Scientist: The target is a hemerythrin-like domain-containing protein from Azospirillum: MASVTVSTTLYRDHHASVGQLVDRIESQLAAPSVASDPASLIATVRELFGIFAVHLSLEDSALYPRLLAHRDTRLRSTAARFQAEMGDLRGRFDLYRTRWPGPVAVAKDPAAFVRETRDVVAALKHRIGREDRELYDLIDRAGLASVA

The starting design is this nanobody, numbered sequentially along its chain: QVQLQESGGGLVQAGGSLRLSCAASERTSLIKGMGWFRQGPGKEREFAAAINWKDGSTYYADSVKGRFTISRDNDKNTVYLQMNSLKPDDTAVYYCAASMLPLYEYPRQPQLYAYWGQGTQVTVSS

Predicted complex (target, then binder):
């Protein structure tokens, strides 16, 4: 029986760290010279997806197993839905990373890199916002109900 | 890119002490924790110590607990490893590492650390 309290603090702090990199990428994308001088953007995107992979690995190994076994039915079903949606989104991120592995690939079509980067970063930003508002808020309420 | 520079390694007799430093530069506002790993002769790289930036929590491998102390300089993005009561088994290349994620439950996993120094040799003679 999953009576162990699940804390969102770690995962929300991960989202704050991801958010710092997203903010930096958004600033880089706004620069008029980004397509002609993409080196800083390439480096920052690599950092973003590096820490996001670590974050997802931790959610998969620690968070989701606890949520999917939780006694609260609403939490179980919400977690299952978010997990399934991430499967599709992960495929999209993997395709992007495969197409843009480094500067050589980017040099072949910098404008496409910039457009696709804007799109995938927006998708990532949208997802972590939904996690904060919908999944993590629900976890917090379930923890409060459990304690009370 | 975050740049890490280790210093303070060297040769010391068993029972002695050394203090390692690791200074982080460039994009240091992205650092959420720093740590030390080590690799002895013929061994796998192993976790030694780490410190979380936000709350100052510290983490130690069992093999060094009580003898090693990790600390940070709040103003310089520098981490220190004070190594006391050194043993020949502490002989290793010590690597500084920096994480862009907080070090809560999994500070021992090398995958958490995005940036690594070149390493500094510590040799403890009997």
């Amino acid at each position: 029986m999953a009576s162990v309290t699940v804390s969102t603090t770690l995962y929300r702090d991960h989202h704050a760290s991801v958010g710092q990199l997203v903010d930096r990428i958004e600033s880089q994308l706004a620069a008029p010279s980004v397509a002609s001088d993409p080196a800083s953007l390439i480096a920052t995107v690599r950092e973003l997806f590096g820490i996001f992979a670590v974050h997802l690995s931790l959610e998969d190994s620690a968070l989701y197993p606890r949520l999917l076994a939780h006694r609260d039915t609403r939490l179980r079903s919400t977690a299952a839905r978010f997990q399934a949606e991430m499967g599709d989104l992960r495929g999209r991120f993997d395709l992007y990373r495969t197409r843009w592995p480094g500067p050589v690939a980017v040099a072949k079509d910098p404008a496409a890199f910039v457009r696709e980067t804007r799109d995938v970063v927006a998708a990532l930003k949208h997802r972590i916002g939904r996690e904060d508002r919908e999944l993590y808020d629900l976890i917090d309420r379930a923890g409060l109900a459990s304690v009370a | 890119q975050v740049q890490l520079q280790e210093s303070g390694g060297g040769l010391v007799q068993a029972g002695g002490s050394l203090r390692l430093s690791c200074a982080a530069s460039e994009r240091t506002s992205l650092i959420k924790g720093m740590g030390w790993f080590r690799q002895g002769p013929g061994k796998e790289r192993e976790f030694a110590a780490a410190i979380n930036w936000k709350d100052g929590s510290t983490y130690y491998a069992d093999s060094v607990k009580g003898r090693f102390t990790i600390s940070r300089d709040n103003d310089k993005n520098t981490v220190y490893l004070q190594m006391n009561s050194l043993k020949p088994d502490d002989t290793a290349v010590y690597y500084c590492a920096a994480s862009m994620l907080p070090l809560y439950e999994y500070p021992r996993q090398p995958q958490l650390y995005a940036y690594w120094g070149q390493g500094t040799q510590v040799t403890v003679s009997s």

How does it sit?

Colleague: It lies against the target's helices. From CDR3, Met100, Leu101 and Tyr106 cover nonpolar residues including the target's Ile51, Val54 and Leu58. CDR1 reaches the target's Gln20, Leu21 and Glu47, while Lys54 in CDR2 pairs with the target's Asp13. All structures and binding effects here come from computation, not measurement.

Scientist: What happens with arginine 27 to glutamine and lysine 32 to asparagine?

Colleague: That design is a poorer predicted binder. Arg27 forms a salt bridge with the target's Glu47, and Lys32 hydrogen-bonds to its Gln20. The variant cannot be placed reliably, so its contacts are unknown.

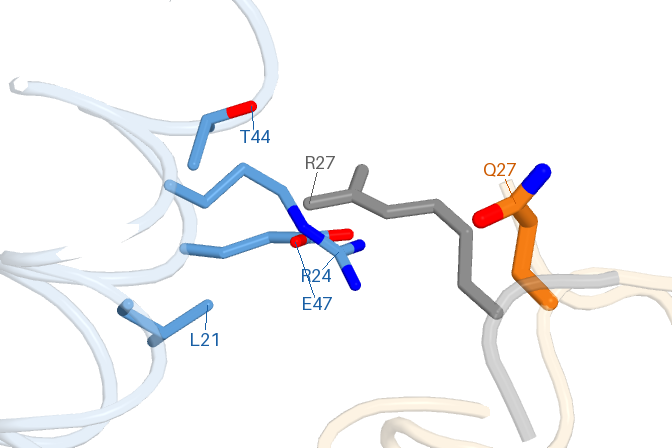
Arginine 27 to glutamine, with the old side chain gray, the new one orange, and the target's Arg24, Thr44 and Glu47 blue. The close-ups each come from a single predicted structure, whose polar contacts are dashed; the text goes by what most predictions agree on, which may be fewer bonds.

Scientist: And arginine 27 to histidine with leucine 30 to tryptophan?

Colleague: A predicted loss, again without a dependable placement. Leu30 rests against the target's Leu21, where tryptophan may be too bulky, though either substitution could be responsible.

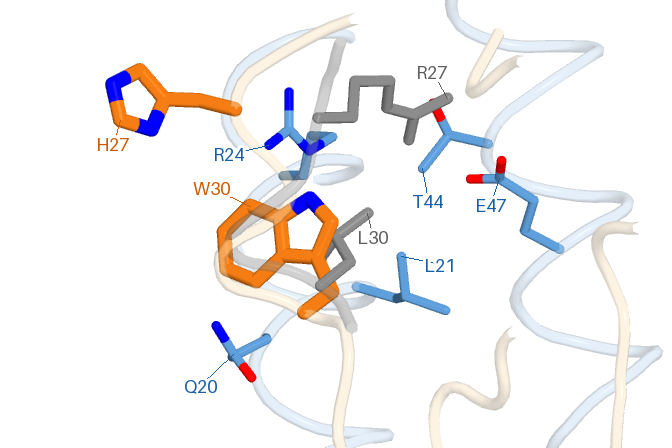
Arginine 27 to histidine and leucine 30 to tryptophan, overlaid on the earlier pose near the target's Leu21 and Arg24.

Scientist: How about lysine 32 to histidine and tyrosine 115 to lysine?

Colleague: They are predicted to impair binding. Tyr115 leans on the target's Glu47 and hydrogen-bonds to it. Lysine could in principle pair with that acid, but no clear binding mode emerges.

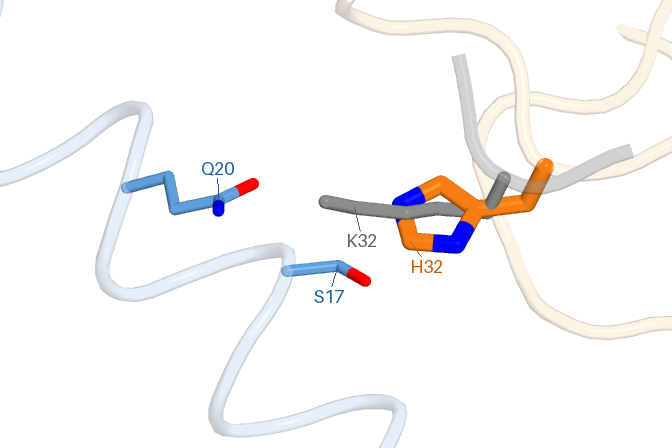
Lysine 32 to histidine, beside the target's Ser17 and Gln20.

Scientist: Methionine 100 to serine, alone?

Colleague: It gives a poorer predicted binder. Met100 nestles among the target's Leu21, Glu47 and Ile51, with a backbone hydrogen bond to Ser17. The new pose is uncertain, but small, polar serine probably leaves that largely greasy patch uncovered.

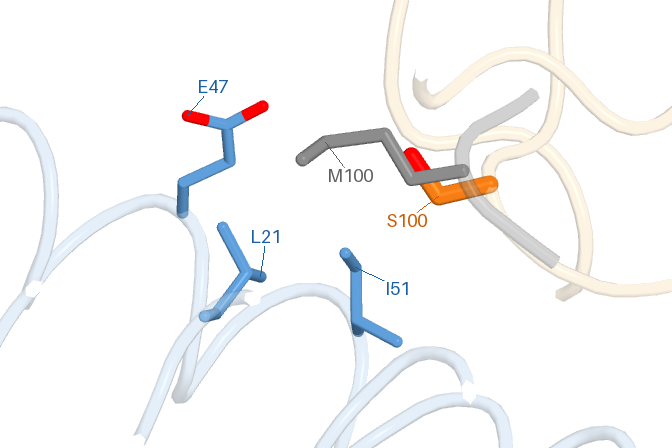
Methionine 100 to serine, with the target's Leu21, Glu47 and Ile51.

Scientist: What about methionine 100 to arginine, plus lysine 32 to glutamine?

Colleague: The pair is a predicted loss, with no settled position. Arginine has the length serine lacks, but its charge may sit badly by the target's Ile51. Lys32's bond to the target's Gln20 is also at stake.

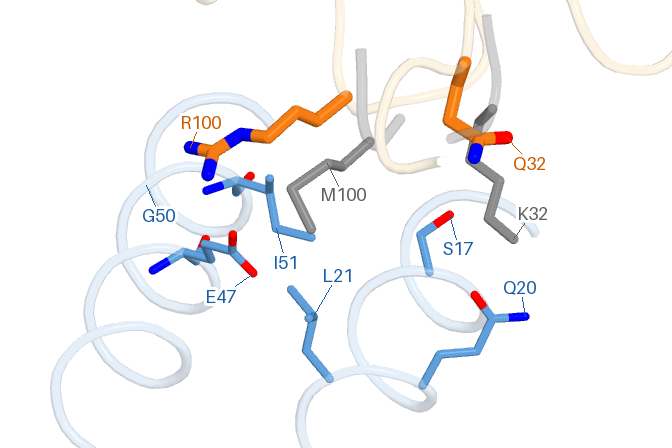
Methionine 100 to arginine and lysine 32 to glutamine, near the target's Gln20, Glu47 and Ile51.

Scientist: And serine 29 to histidine?

Colleague: That is predicted to impair binding. Ser29 only grazes the target's Gln20 and Arg24, and the variant's placement is unreliable, so the contacts don't explain the result.

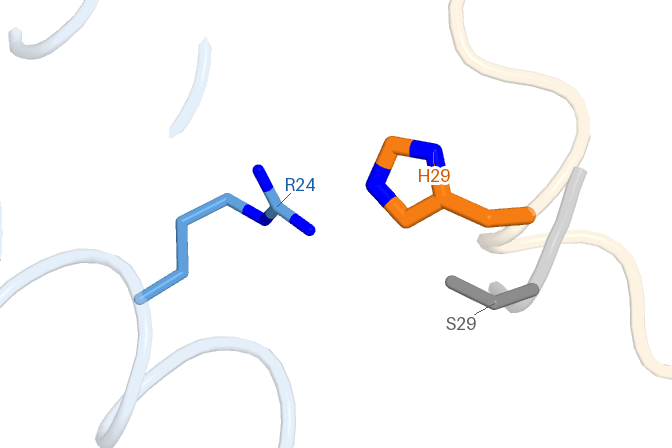
Serine 29 to histidine, beside the target's Arg24.

Scientist: How do leucine 30 to isoleucine and leucine 101 to proline fare?

Colleague: They make a poorer predicted binder. Leu101 fits against the target's His14, Ile51 and Val54. Proline is shorter and constrains the backbone, which might disturb that fit, but there is no trustworthy pose to check.

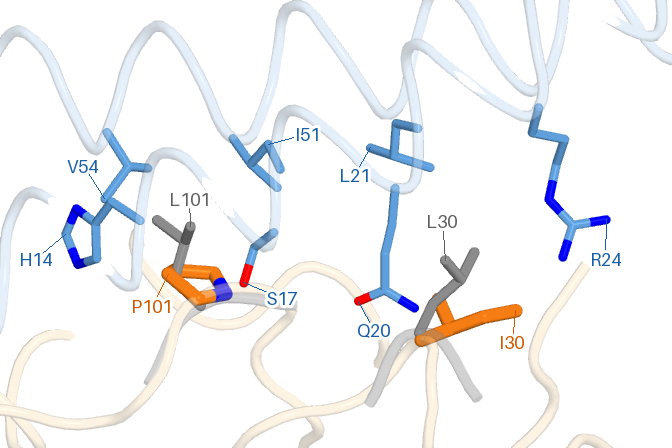
Leucine 30 to isoleucine and leucine 101 to proline, overlaid on the earlier pose near the target's His14, Leu21 and Ile51.

Scientist: Leucine 101 to methionine, with arginine 27 to glutamine?

Colleague: A predicted loss, with the docking unresolved. Methionine stays hydrophobic but lacks leucine's branch, which may matter against the target's Ile51 and Val54. The accompanying substitution clouds that reading.

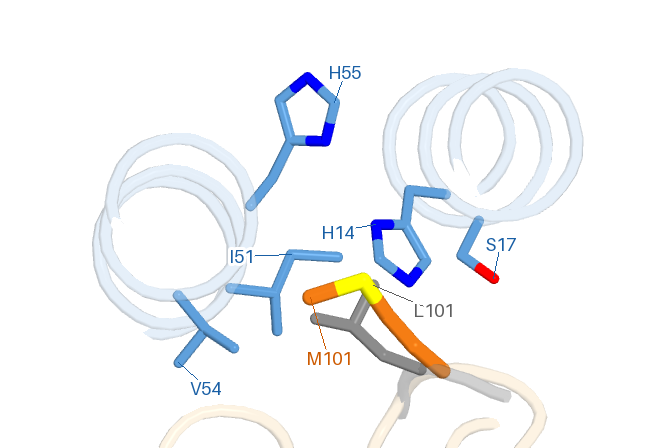
Leucine 101 to methionine, among the target's His14, Ile51 and Val54.

Scientist: What of leucine 30 to threonine and methionine 100 to arginine?

Colleague: Together they are predicted to impair binding. Both original side chains touch the target's Leu21, and both replacements are more polar. That may cost nonpolar contact, though the new arrangement is unclear.

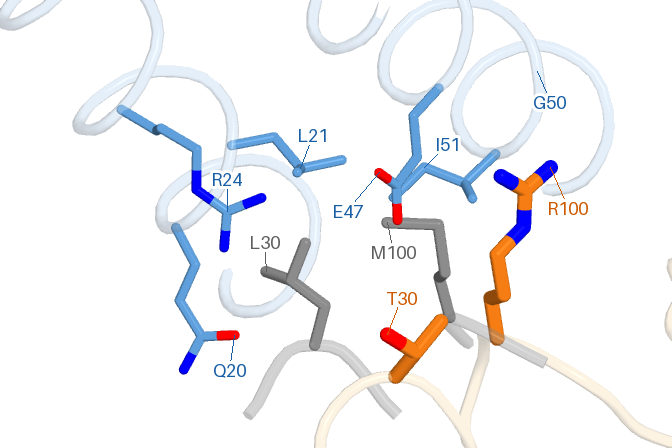
Leucine 30 to threonine and methionine 100 to arginine, around the target's Leu21 and Ile51.

Scientist: And leucine 101 to isoleucine with tyrosine 115 to leucine?

Colleague: This design is a poorer predicted binder and finds no convincing position. Isoleucine branches nearer the backbone, perhaps altering the fit, and Leu115 has no hydroxyl to offer the target's Glu47.

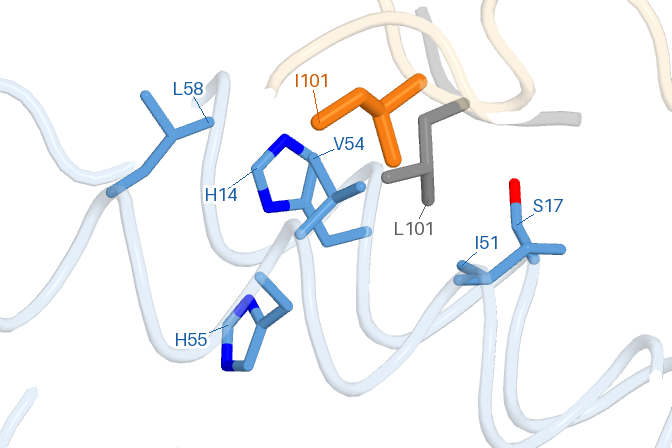
Leucine 101 to isoleucine, with the target's His14, Ile51 and Val54.

Scientist: How about tyrosine 104 to asparagine and glutamate 105 to phenylalanine?

Colleague: They bring a predicted loss. Both original residues touch the target's Leu10, and Tyr104 also hydrogen-bonds to its Asp13. With the variant's pose in doubt, the cause stays open.

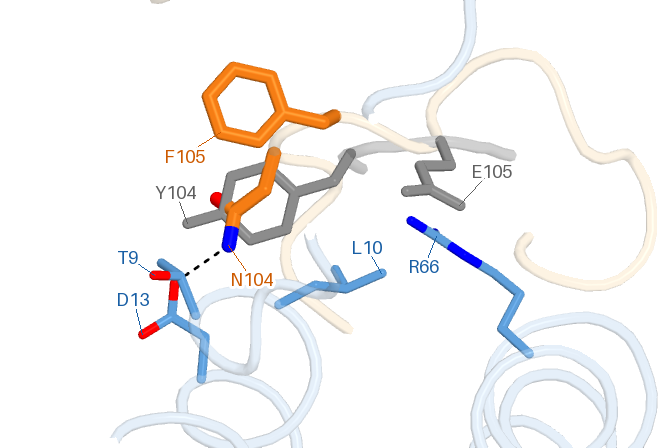
Tyrosine 104 to asparagine and glutamate 105 to phenylalanine, near the target's Leu10, Asp13 and Arg66.

Scientist: What does methionine 100 to leucine do?

Colleague: It is a large predicted gain, and this design becomes the running best. Leu100 still lies against the target's Glu47 and Ile51, but gives up the Leu21 contact and the backbone bond to Ser17. The contacts alone don't explain the gain. Since serine does poorly here, my inference is that the site wants nonpolar bulk, and that leucine supplies it in a better shape, with less flexibility than methionine.

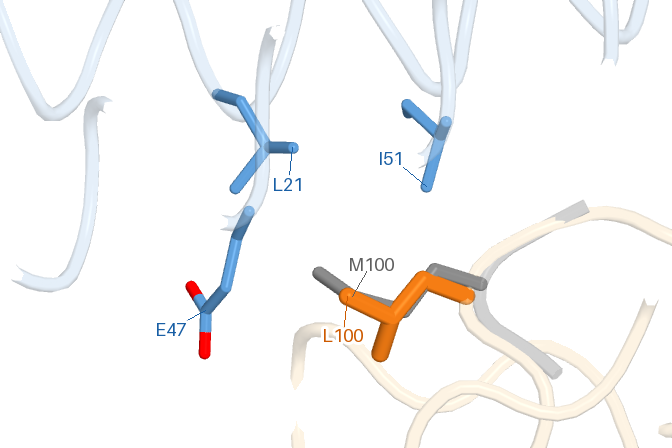
Methionine 100 to leucine, with the target's Leu21, Glu47 and Ile51.

Scientist: On that design, arginine 27 to serine?

Colleague: Predicted binding is about unchanged, so the running best stays. Ser27 makes no lasting contact, giving up the salt bridge to the target's Glu47 and a hydrogen bond to Thr44. But Arg27 also lies near the target's positively charged Arg24, so attraction and repulsion may roughly cancel.

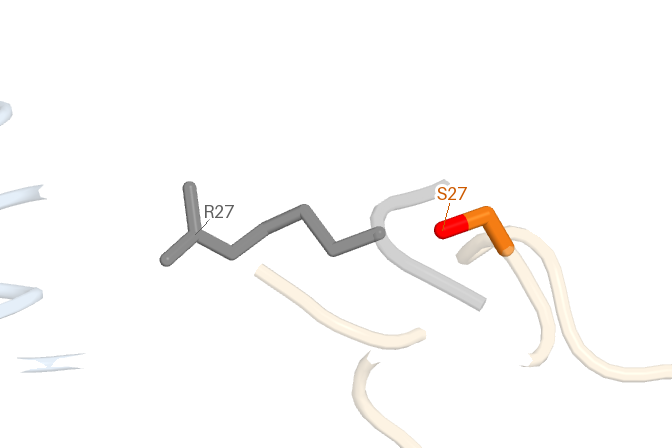
Arginine 27 to serine, with the earlier binder overlaid on the new pose and no target residue near enough to draw.

Scientist: Tyrosine 104 to glycine with tyrosine 106 to phenylalanine?

Colleague: That is a better predicted binder, and both substitutions carry forward. Gly104 merely brushes the target's Leu10 and loses tyrosine's bond to Asp13. Phe106 keeps the target's Leu10 and Leu58 and adds Ala62, a nonpolar setting that plausibly suits a ring without a hydroxyl. The binder's Pro102 now meets the target's Asp13 and makes a backbone hydrogen bond to His14. Glycine may let the loop settle closer, but neither substitution is isolated.

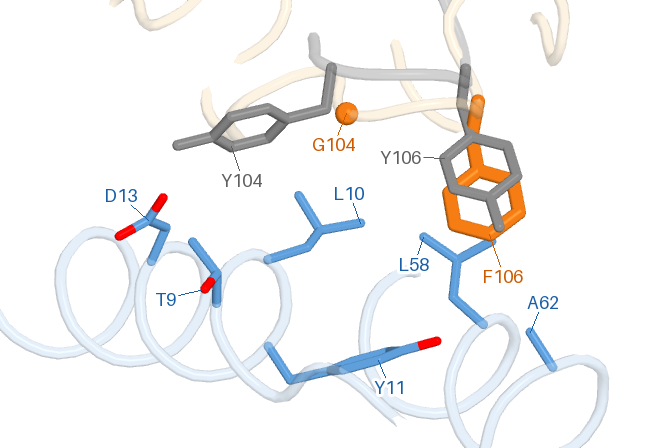
Tyrosine 104 to glycine and tyrosine 106 to phenylalanine, with the target's Leu10, Asp13, Leu58 and Ala62.

Scientist: And leucine 101 to lysine with tyrosine 115 to isoleucine?

Colleague: A large predicted loss against the running best, with no credible placement. Lysine would bring charge to leucine's spot by the target's Ile51 and Val54, and isoleucine cannot keep tyrosine's hydrogen bond to its Glu47. Either could hurt.

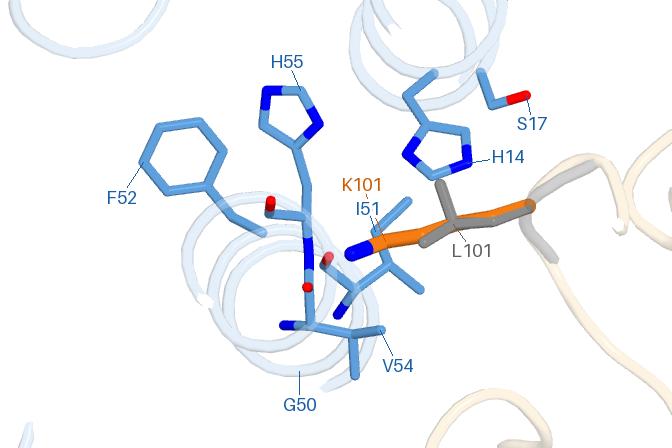
Leucine 101 to lysine, overlaid on the earlier pose near the target's His14, Ile51 and Val54.

Scientist: What about arginine 27 to glycine and proline 107 to alanine?

Colleague: They are predicted to improve binding, giving a new running best. Gly27 drops arginine's contacts, favorable and unfavorable alike, and position 107 has no persistent contact before or after. The gains appear elsewhere: the binder's Glu105 forms a salt bridge with the target's Arg66, and Phe106 reaches the target's Tyr11. Removing proline might let CDR3 adjust, though the credit belongs to the pair.

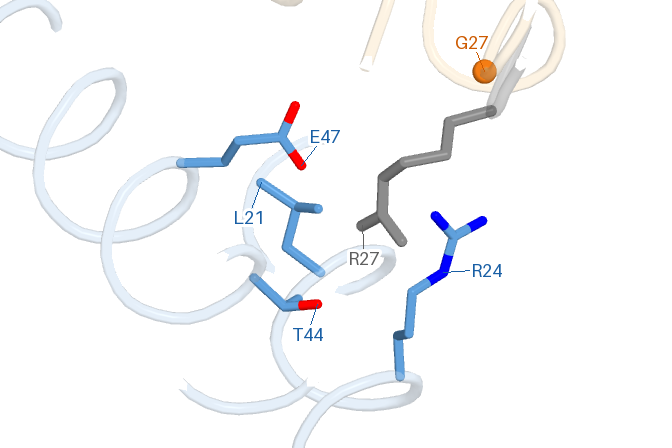
Arginine 27 to glycine, near the target's Arg24, Thr44 and Glu47.

Scientist: And leucine 101 to phenylalanine with glutamine 109 to glutamate?

Colleague: That design is a much poorer predicted binder. Phe101 keeps leucine's partners and adds the target's Ser17 and Val18, while Glu109 loses glutamine's faint touch on its Leu58. Elsewhere, the binder's Ser29 and Pro102 lose their backbone hydrogen bonds to the target's Gln20 and His14, and Lys32 comes away from the target's Ser17. The larger ring may prop the interface open, although the new charge could contribute.

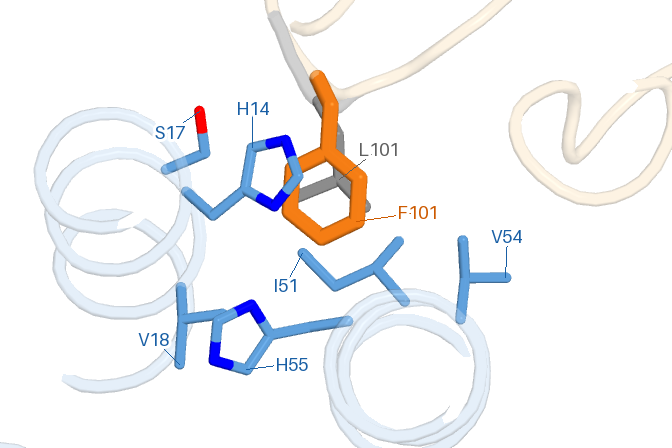
Leucine 101 to phenylalanine, among the target's His14, Ser17, Val18 and Ile51.

Scientist: Which design is best overall?

Colleague: The one carrying Gly27, Leu100, Gly104, Phe106 and Ala107. It is a far better predicted binder than the start, with a confidently modelled interface: QVQLQESGGGLVQAGGSLRLSCAASEGTSLIKGMGWFRQGPGKEREFAAAINWKDGSTYYADSVKGRFTISRDNDKNTVYLQMNSLKPDDTAVYYCAASLLPLGEFARQPQLYAYWGQGTQVTVSS

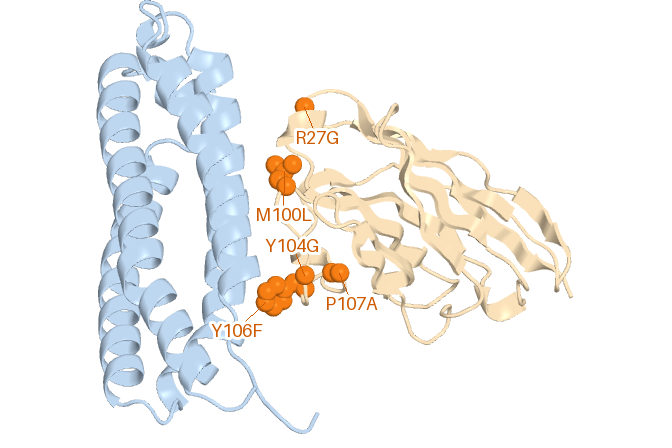
The final complex, with the target pale blue, the binder pale orange, and side chains that differ from the start as orange spheres.

Scientist: So what does this target want from a binder?

Colleague: The predictions favor a closely fitted nonpolar core from CDR3: Leu100 against the target's Glu47 and Ile51, Leu101 against its His14, Ile51, Val54 and His55, and Phe106 against its Leu10, Tyr11, Leu58 and Ala62. Pro102 adds contact at the target's Asp13 and His14, and Leu30 covers its Leu21.

Around that core, they favor polar partners: Ser29 and Lys32 for the target's Gln20, Lys54 for its Asp13, Glu105 for its Arg66, and Tyr115 for its Glu47. Positions 27, 104 and 107 can be small.

They argue against serine or arginine at 100, histidine at 29, and replacing Leu30, Lys32, Leu101 or Tyr115, though only the serine and histidine are tested alone. Fit appears to matter more here than extra bulk or charge.